A tyrosine on a helix near the end of the chain is the landmark of this site, its aromatic ring lying close to leucine and proline side chains. The target is a helix-turn-helix protein from Sphingobacteriaceae, possibly a single domain of it, and the binder is a nanobody of 119 residues. All structures and binding effects described here are computed, and none has been measured.

Target sequence: MDNKPHATDVDTYLIEKVKELRTKKGISQAKLALALDVSVGYIGHVESPKDRTKYSLSMLPKLAAALECEYADLLPPI

Starting nanobody: QVQLVESGGGLVQAGGSLRLSCAASGSDVSAGIMGWYRQAPGKQRELVAAIYSGGDTLYADSVKGRFTISRDNAKNTVYLQMNSLKPGDTAVYYCNLLIREGGSLRQYWGQGTQVTVSS

A model of the two together, with the target as the first chain:
């Protein structure tokens, strides 16, 4: 598979998985931002393909809680 | 470079206890999220326990109340205390570190240590 120069597989997977799960559950960017105690703009930047903004490692527990999933569900499968 | 080495596995009778260790080098165990995963023959690898950089812990329902994850920053080591072991706990146990390094989120895995619980 081709390596992409801008993001690791883990960051890209995490960002896309969070977007997938929040969308399926009907969770807006604003609602997710509130759960993470961040600005709505932050979520928009993270989800933008042109933006290099990434979720911080410390946000993983809050993400899992907000999405009602387990921590490992957000990481690439083995 | 980051390396993780698990130890402490072995054969133990049901009801017994084992303490697994994960010694890290090339990174601090408190710099990211440390996790213990296990994989039984024919099954997918599953998260057993995790300890976040801030010290908060997470456990799979199947081990809650029996297993305890802990961290010793001075020894750069994470432990899994496994009590009241059952034959269903038989698996290879893997240590995992999730860390942001150089702007990238990266995972590191140990080679695993076998735990076998006899009835």
């Amino acid at each position: 598979m081709d390596n992409k120069p801008h993001a690791t597989d883990v960051d890209t997977y995490l960002i896309e998985k969070v977007k997938e799960l929040r969308t399926k559950k009907g969770i807006s960017q604003a609602k997710l931002a509130l759960a993470l105690d961040v600005s709505v703009g932050y979520i928009g930047h993270v989800e933008s393909p042109k933006d290099r903004t990434k979720y911080s490692l410390s946000m993983l527990p809050k993400l899992a809680a907000a999405l009602e999933c387990e921590y490992a569900d957000l990481l690439p499968p083995i | 470079q980051v390396q993780l080495v698990e130890s402490g596995g072995g054969l133990v009778q049901a009801g017994g206890s084992l303490r697994l260790s994960c010694a890290a080098s090339g990174s601090d165990v408190s710099a990211g999220i440390m996790g213990w995963y296990r994989q039984a023959p024919g099954k997918q690898r599953e998260l057993v326990a995790a300890i976040y950089s801030g010290g908060d812990t997470l456990y799979a329902d199947s081990v809650k109340g029996r297993f305890t994850i802990s961290r010793d920053n001075a020894k750069n080591t994470v432990y899994l205390q496994m009590n009241s072991l059952k034959p269903g706990d038989t698996a290879v146990y893997y240590c995992n570190l999730l860390i942001r390094e150089g702007g990238s989120l990266r995972q590191y895995w140990g080679q695993g240590t076998q735990v076998t619980v006899s009835s």

Numbering runs sequentially along each chain and follows no antibody scheme. The nanobody meets the target with its three binding loops, CDR1 to CDR3, and part of its framework. Each step mutates the reference, meaning the best design so far.

The first step puts aspartate in place of Tyr52 in CDR2 and phenylalanine in place of Leu105 in CDR3. Tyr52 rests against target Pro61 and Tyr71, while Leu105 touches target Val10 and hydrogen bonds through its backbone to target Asp11. Together, the mutations are predicted to strongly disfavor binding. No reliable complex emerges. Trading a ring for a charge may spoil nonpolar contact, or phenylalanine may crowd its neighbors, but the effects cannot be separated.

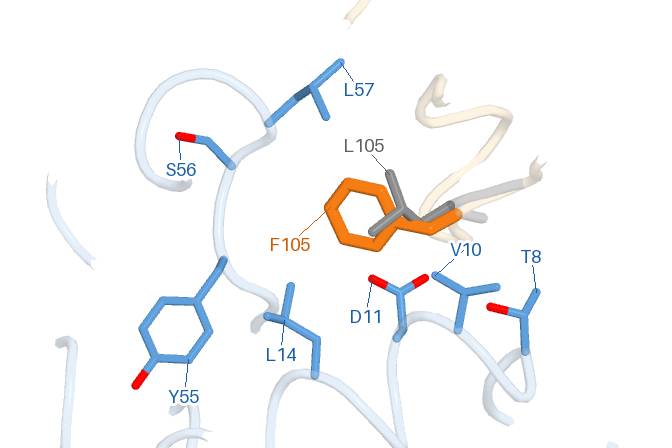
Phenylalanine in place of Leu105, laid onto the reference pose near target Val10, Asp11 and Leu57, with the old side chain gray, the new one orange and target residues blue. These views use one predicted model apiece and draw its polar contacts as dashes; the description keeps to bonds found in a majority of the models.

The second step puts tyrosine in place of Leu98 and aspartate in place of Ser104, both in CDR3. Leu98 lies against target Leu57 and Leu75, and Ser104 grazes target Asp11 and Lys54. With these mutations, the binder is expected to grip the target far worse. It cannot be placed with confidence. A bulky phenol may fit poorly among the leucines, and the new acid may repel target Asp11.

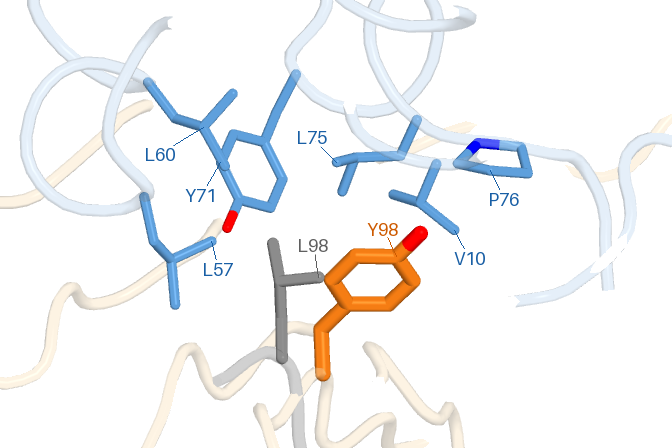
Tyrosine in place of Leu98, near target Val10, Leu57 and Leu75.

The third step puts valine in place of Leu105, the neighbor of target Val10 and Asp11. By prediction, this is a large loss for binding, and no dependable pose remains. Valine is also hydrophobic, but it is shorter and branches next to the backbone, which suggests that reach and shape matter here.

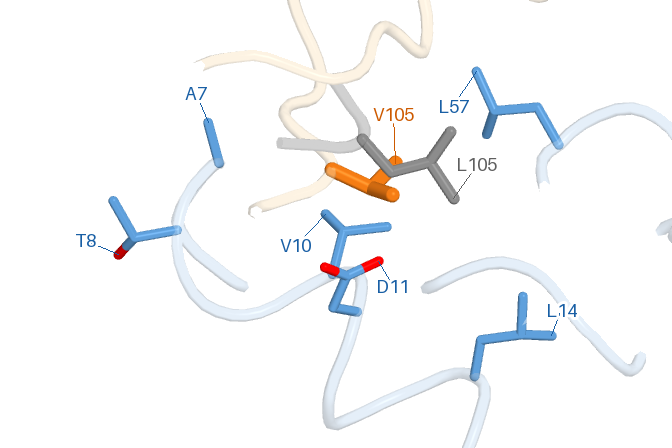
Valine in place of Leu105, near target Val10, Asp11 and Leu14.

The fourth step puts phenylalanine in place of Tyr52, beside target Pro61 and Tyr71, and glutamate in place of Arg100 in CDR3. The arginine forms a salt bridge with target Asp11 and a hydrogen bond to the backbone of target Tyr55, but sits near the like charge of target Lys54. In complex with the target, the variant is predicted to bind more favorably than the reference, and both mutations are carried forward.

Phe52 keeps the contact with target Pro61, and Glu100 hydrogen bonds to the backbone of target Leu57. Binder Ser104 takes over from Gly103 in bonding to target Lys54, and binder Leu105 settles against target Asp11 and Leu57. Relief of charge repulsion and a better seated loop may outweigh the lost salt bridge, although neither mutation is tested alone.

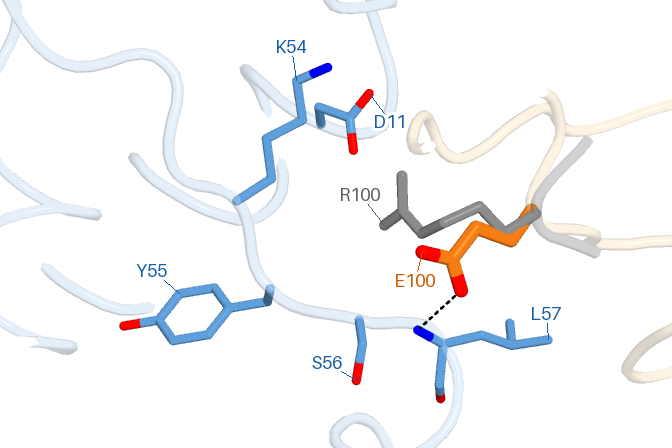
Glutamate in place of Arg100, near target Asp11, Lys54 and Leu57.

The fifth step puts arginine in place of Ile33 in CDR1 and proline in place of Leu105. Ile33 contacts target Leu57 and Tyr71. Leu105 touches target Val10, Asp11 and Leu57, and its backbone bonds to target Thr8 and Asp11. The computed effect of the pair is heavily unfavorable, with no credible pose. Proline lacks the amide hydrogen that a backbone donates, and arginine brings charge to a nonpolar patch, so either could be responsible.

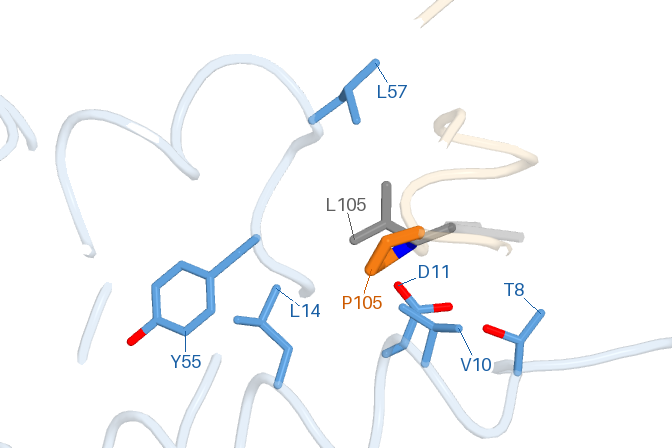
Proline in place of Leu105, laid onto the reference pose near target Thr8, Val10 and Asp11.

The sixth step puts aspartate in place of Leu58, a CDR2 residue that leans on target Tyr71. With this mutation, the binder is predicted to grip better, and it becomes the reference. Asp58 lies near target Glu70, a pairing of like charges that does not explain the gain. However, binder Leu47 and Ala50 now meet target Tyr71, so the surface may fit more closely around that ring.

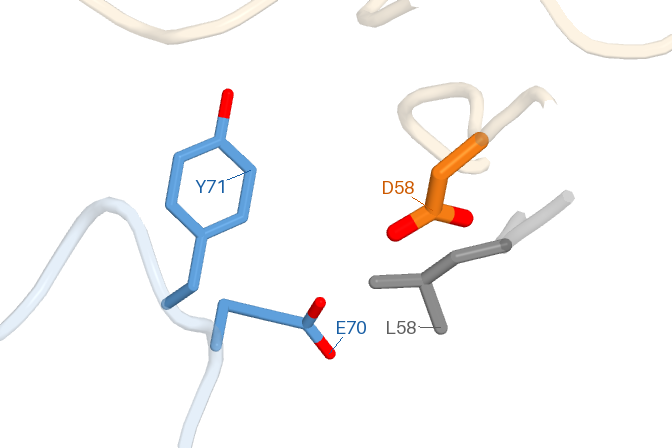
Aspartate in place of Leu58, near target Glu70 and Tyr71.

The seventh step puts valine in place of Gly32, a CDR1 residue that only brushes target Leu57. This is a computed loss for binding. Valine makes the same marginal contact, so the interface offers no explanation. The loop may need the backbone freedom of glycine.

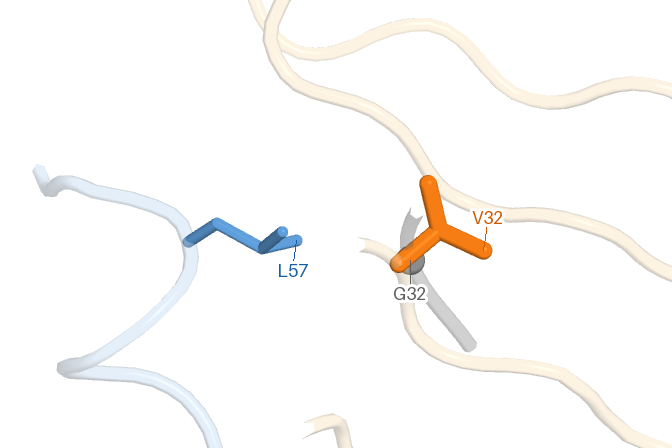
Valine in place of Gly32, near target Leu57.

The eighth step puts leucine in place of Ala50 and aspartate in place of Gly54, both in CDR2. Ala50 touches target Tyr71, whereas Gly54 has no lasting partner. The variant is predicted to bind more favorably than the reference and replaces it.

Leu50 stays against target Tyr71, which binder Asp58 now touches too. Framework residues Tyr37 and Arg45 reach target Pro77, while some contacts lapse, including that of binder Leu98 with target Leu75. Asp54 makes no steady contact, so fuller packing by leucine is a plausible cause, though an indirect effect of the aspartate is not excluded.

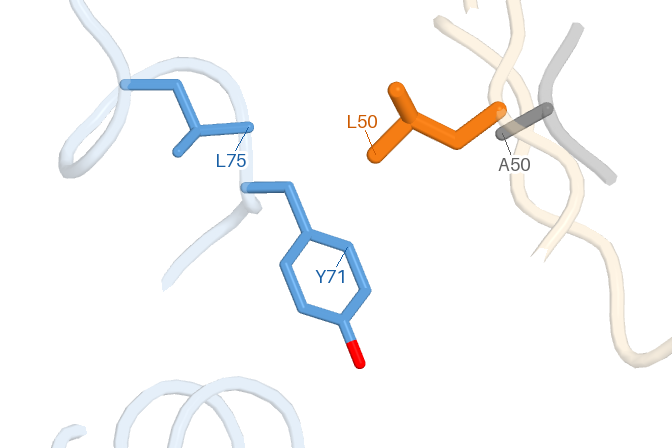
Leucine in place of Ala50, near target Tyr71 and Leu75.

The ninth step puts alanine in place of Leu50, beside target Tyr71, and tyrosine in place of Glu100, which lies along target Ser56 and Leu57 and bonds to the latter's backbone. These mutations are predicted to disfavor binding severely, leaving no trustworthy pose. Earlier references dock with Ala50, so suspicion falls on the tyrosine, whose ring may be unable to reproduce the glutamate's hydrogen bond.

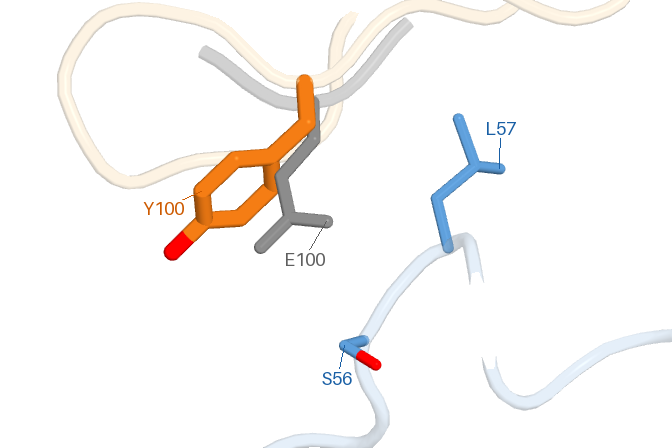
Tyrosine in place of Glu100, laid onto the reference pose near target Ser56 and Leu57.

The tenth step puts methionine in place of Gly32, at the fringe of target Leu57. With methionine, the modelled grip is weaker. The side chain still hardly reaches the target. Elsewhere, CDR3 gains backbone hydrogen bonds to target Thr8 and Val10, while binder Gln107 loses its bond to target Ile78. These shifts give no clear cause, but the result again fits a preference for glycine.

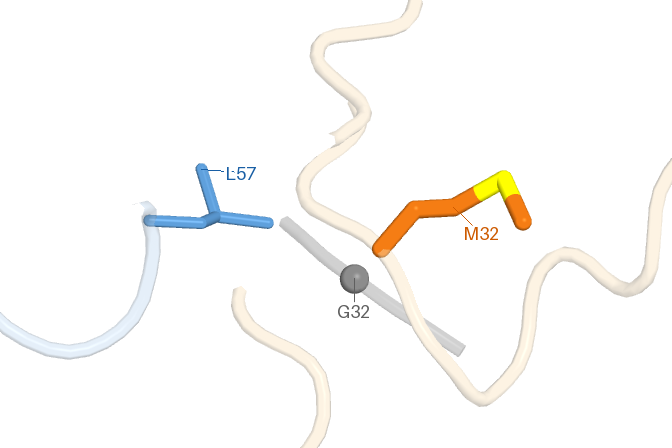
Methionine in place of Gly32, near target Leu57.

The eleventh step puts serine in place of Gly32, which skims target Leu57, and valine in place of Leu50, which contacts target Tyr71. The pair amounts to a predicted loss for binding. Val50 still touches the ring, but binder Leu47 leaves it, and binder Tyr37 and Arg45 leave target Pro77. The shorter side chain may seat the framework differently, while serine, still scarcely in contact, may restrict CDR1.

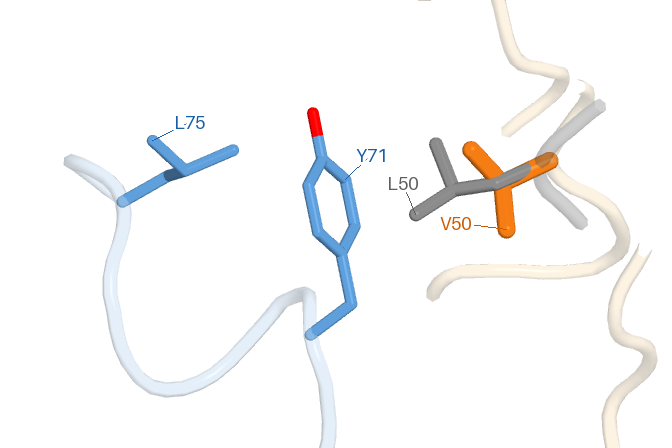
Valine in place of Leu50, near target Tyr71 and Leu75.

The twelfth step puts glutamine in place of Leu50 and glutamate in place of Asp58. Both old residues touch target Tyr71, and Asp58 is close to target Glu70. In the computed complex, the variant binds far less favorably than the reference. Gln50 keeps the ring contact, Glu58 loses it while staying near the like charge, and the framework again leaves target Pro77. A polar amide probably substitutes poorly for leucine, and the longer acid may add to the cost.

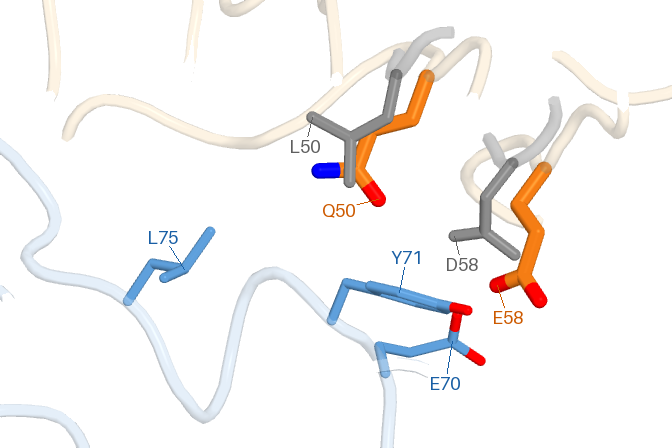
Glutamine in place of Leu50 and glutamate in place of Asp58, near target Glu70, Tyr71 and Leu75.

The thirteenth step puts alanine in place of Glu100 and phenylalanine in place of Leu105. Glu100 bonds to the backbone of target Leu57, and Leu105 nestles against target Val10, Asp11 and Leu57. The combination is expected to disfavor binding greatly. Phe105 extends its contacts to target Leu14 and Ser56, but Ala100 loses the hydrogen bond and nearly all contact. The missing bond, the ring's bulk or both may be at fault, and touching more residues is no guarantee of a better fit.

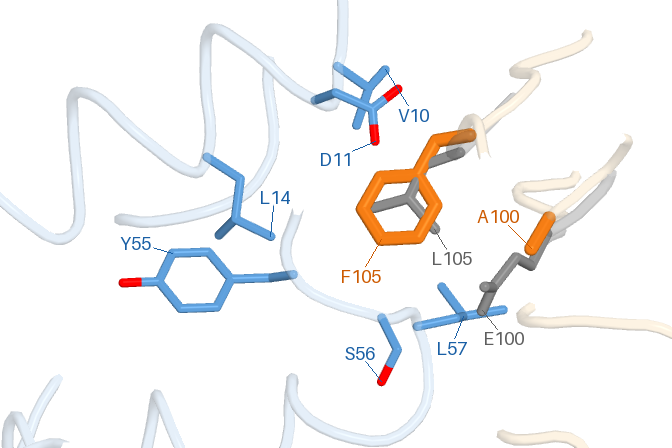
Alanine in place of Glu100 and phenylalanine in place of Leu105, near target Val10, Asp11, Leu14 and Leu57.

The fourteenth step puts glycine in place of Leu50, beside target Tyr71, and serine in place of Leu98, which now contacts target Val10 and Leu57. With both mutations, the predicted grip is far worse, and no convincing complex forms. Shrinking these leucines probably leaves gaps over the target's nonpolar surface.

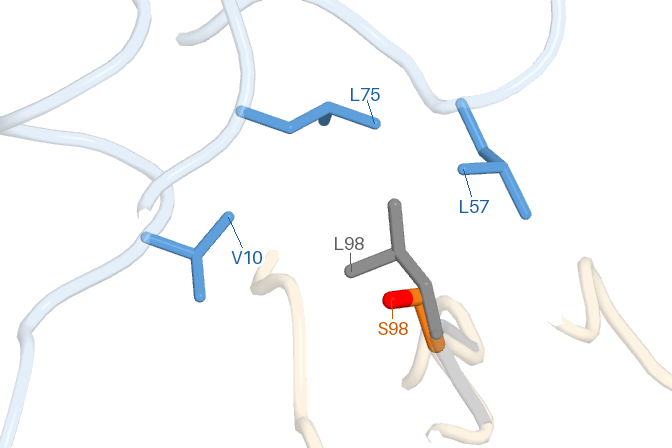
Serine in place of Leu98, laid onto the reference pose near target Val10, Leu57 and Leu75.

The fifteenth step puts phenylalanine in place of Leu50 and tryptophan in place of Leu98, at the same contacts with target Tyr71, Val10 and Leu57. Judged by computation, this is a large loss for binding, and the pose is uncertain. Rigid rings may overfill spaces that accommodate leucine.

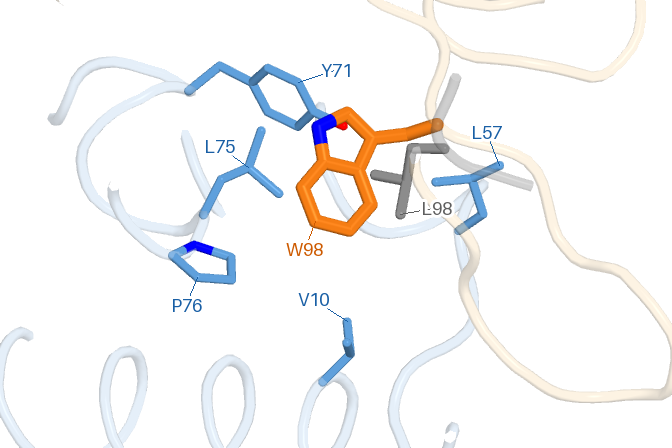
Tryptophan in place of Leu98, near target Val10, Leu57 and Leu75.

The sixteenth step puts phenylalanine in place of Leu50, against target Tyr71, and leucine in place of Ile99, a CDR3 residue in faint contact with target Leu57. The variant is expected to bind much less favorably than the reference. Phe50 meets target Tyr71, but binder Tyr37 and Arg45 lose target Pro77, and Leu99 has no steady partner. The ring may displace the framework, though a change in CDR3 shape could also contribute.

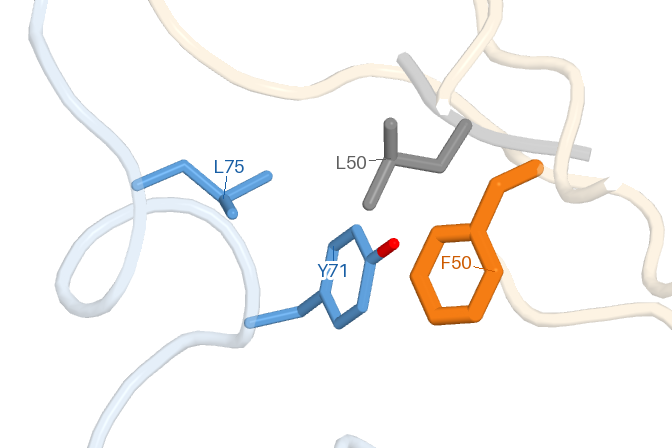
Phenylalanine in place of Leu50, near target Tyr71 and Leu75.

The best design is therefore the reference from the eighth step, carrying Leu50, Phe52, Asp54, Asp58 and Glu100. It is predicted to bind far better than the starting nanobody, and its interface is modelled with confidence.

Final nanobody: QVQLVESGGGLVQAGGSLRLSCAASGSDVSAGIMGWYRQAPGKQRELVALIFSDGDTDYADSVKGRFTISRDNAKNTVYLQMNSLKPGDTAVYYCNLLIEEGGSLRQYWGQGTQVTVSS

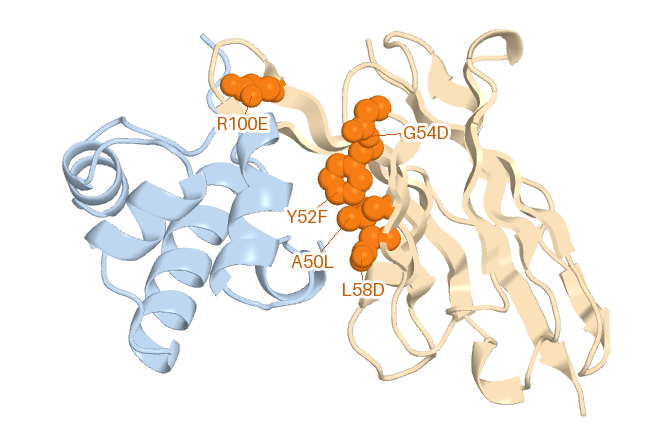
The whole final complex, with the target pale blue, the binder pale orange and the side chains that differ from the start as orange spheres.

The predictions favor a binder that surrounds target Tyr71 with nonpolar side chains of matched size: leucines at 47 and 50, and an aromatic ring at 52 that also covers target Pro61. At 58, aspartate is preferred to leucine despite the nearby target Glu70. Binder Ile33, Leu98 and Leu105 cover the patch formed by target Val10 and Leu57, while framework Tyr37, Arg45 and Trp109 cover the end of the chain at target Pro77 and Ile78. The favored polar links run from glutamate at 100 to the backbone of target Leu57, and from the backbone at 105 to target Asp11.

Single mutations argue against replacing binder Gly32 or shortening Leu105 to valine. Paired mutations warn, less directly, against aromatic, very small or polar residues at 50 and 98, proline or phenylalanine at 105, and alanine or tyrosine at 100.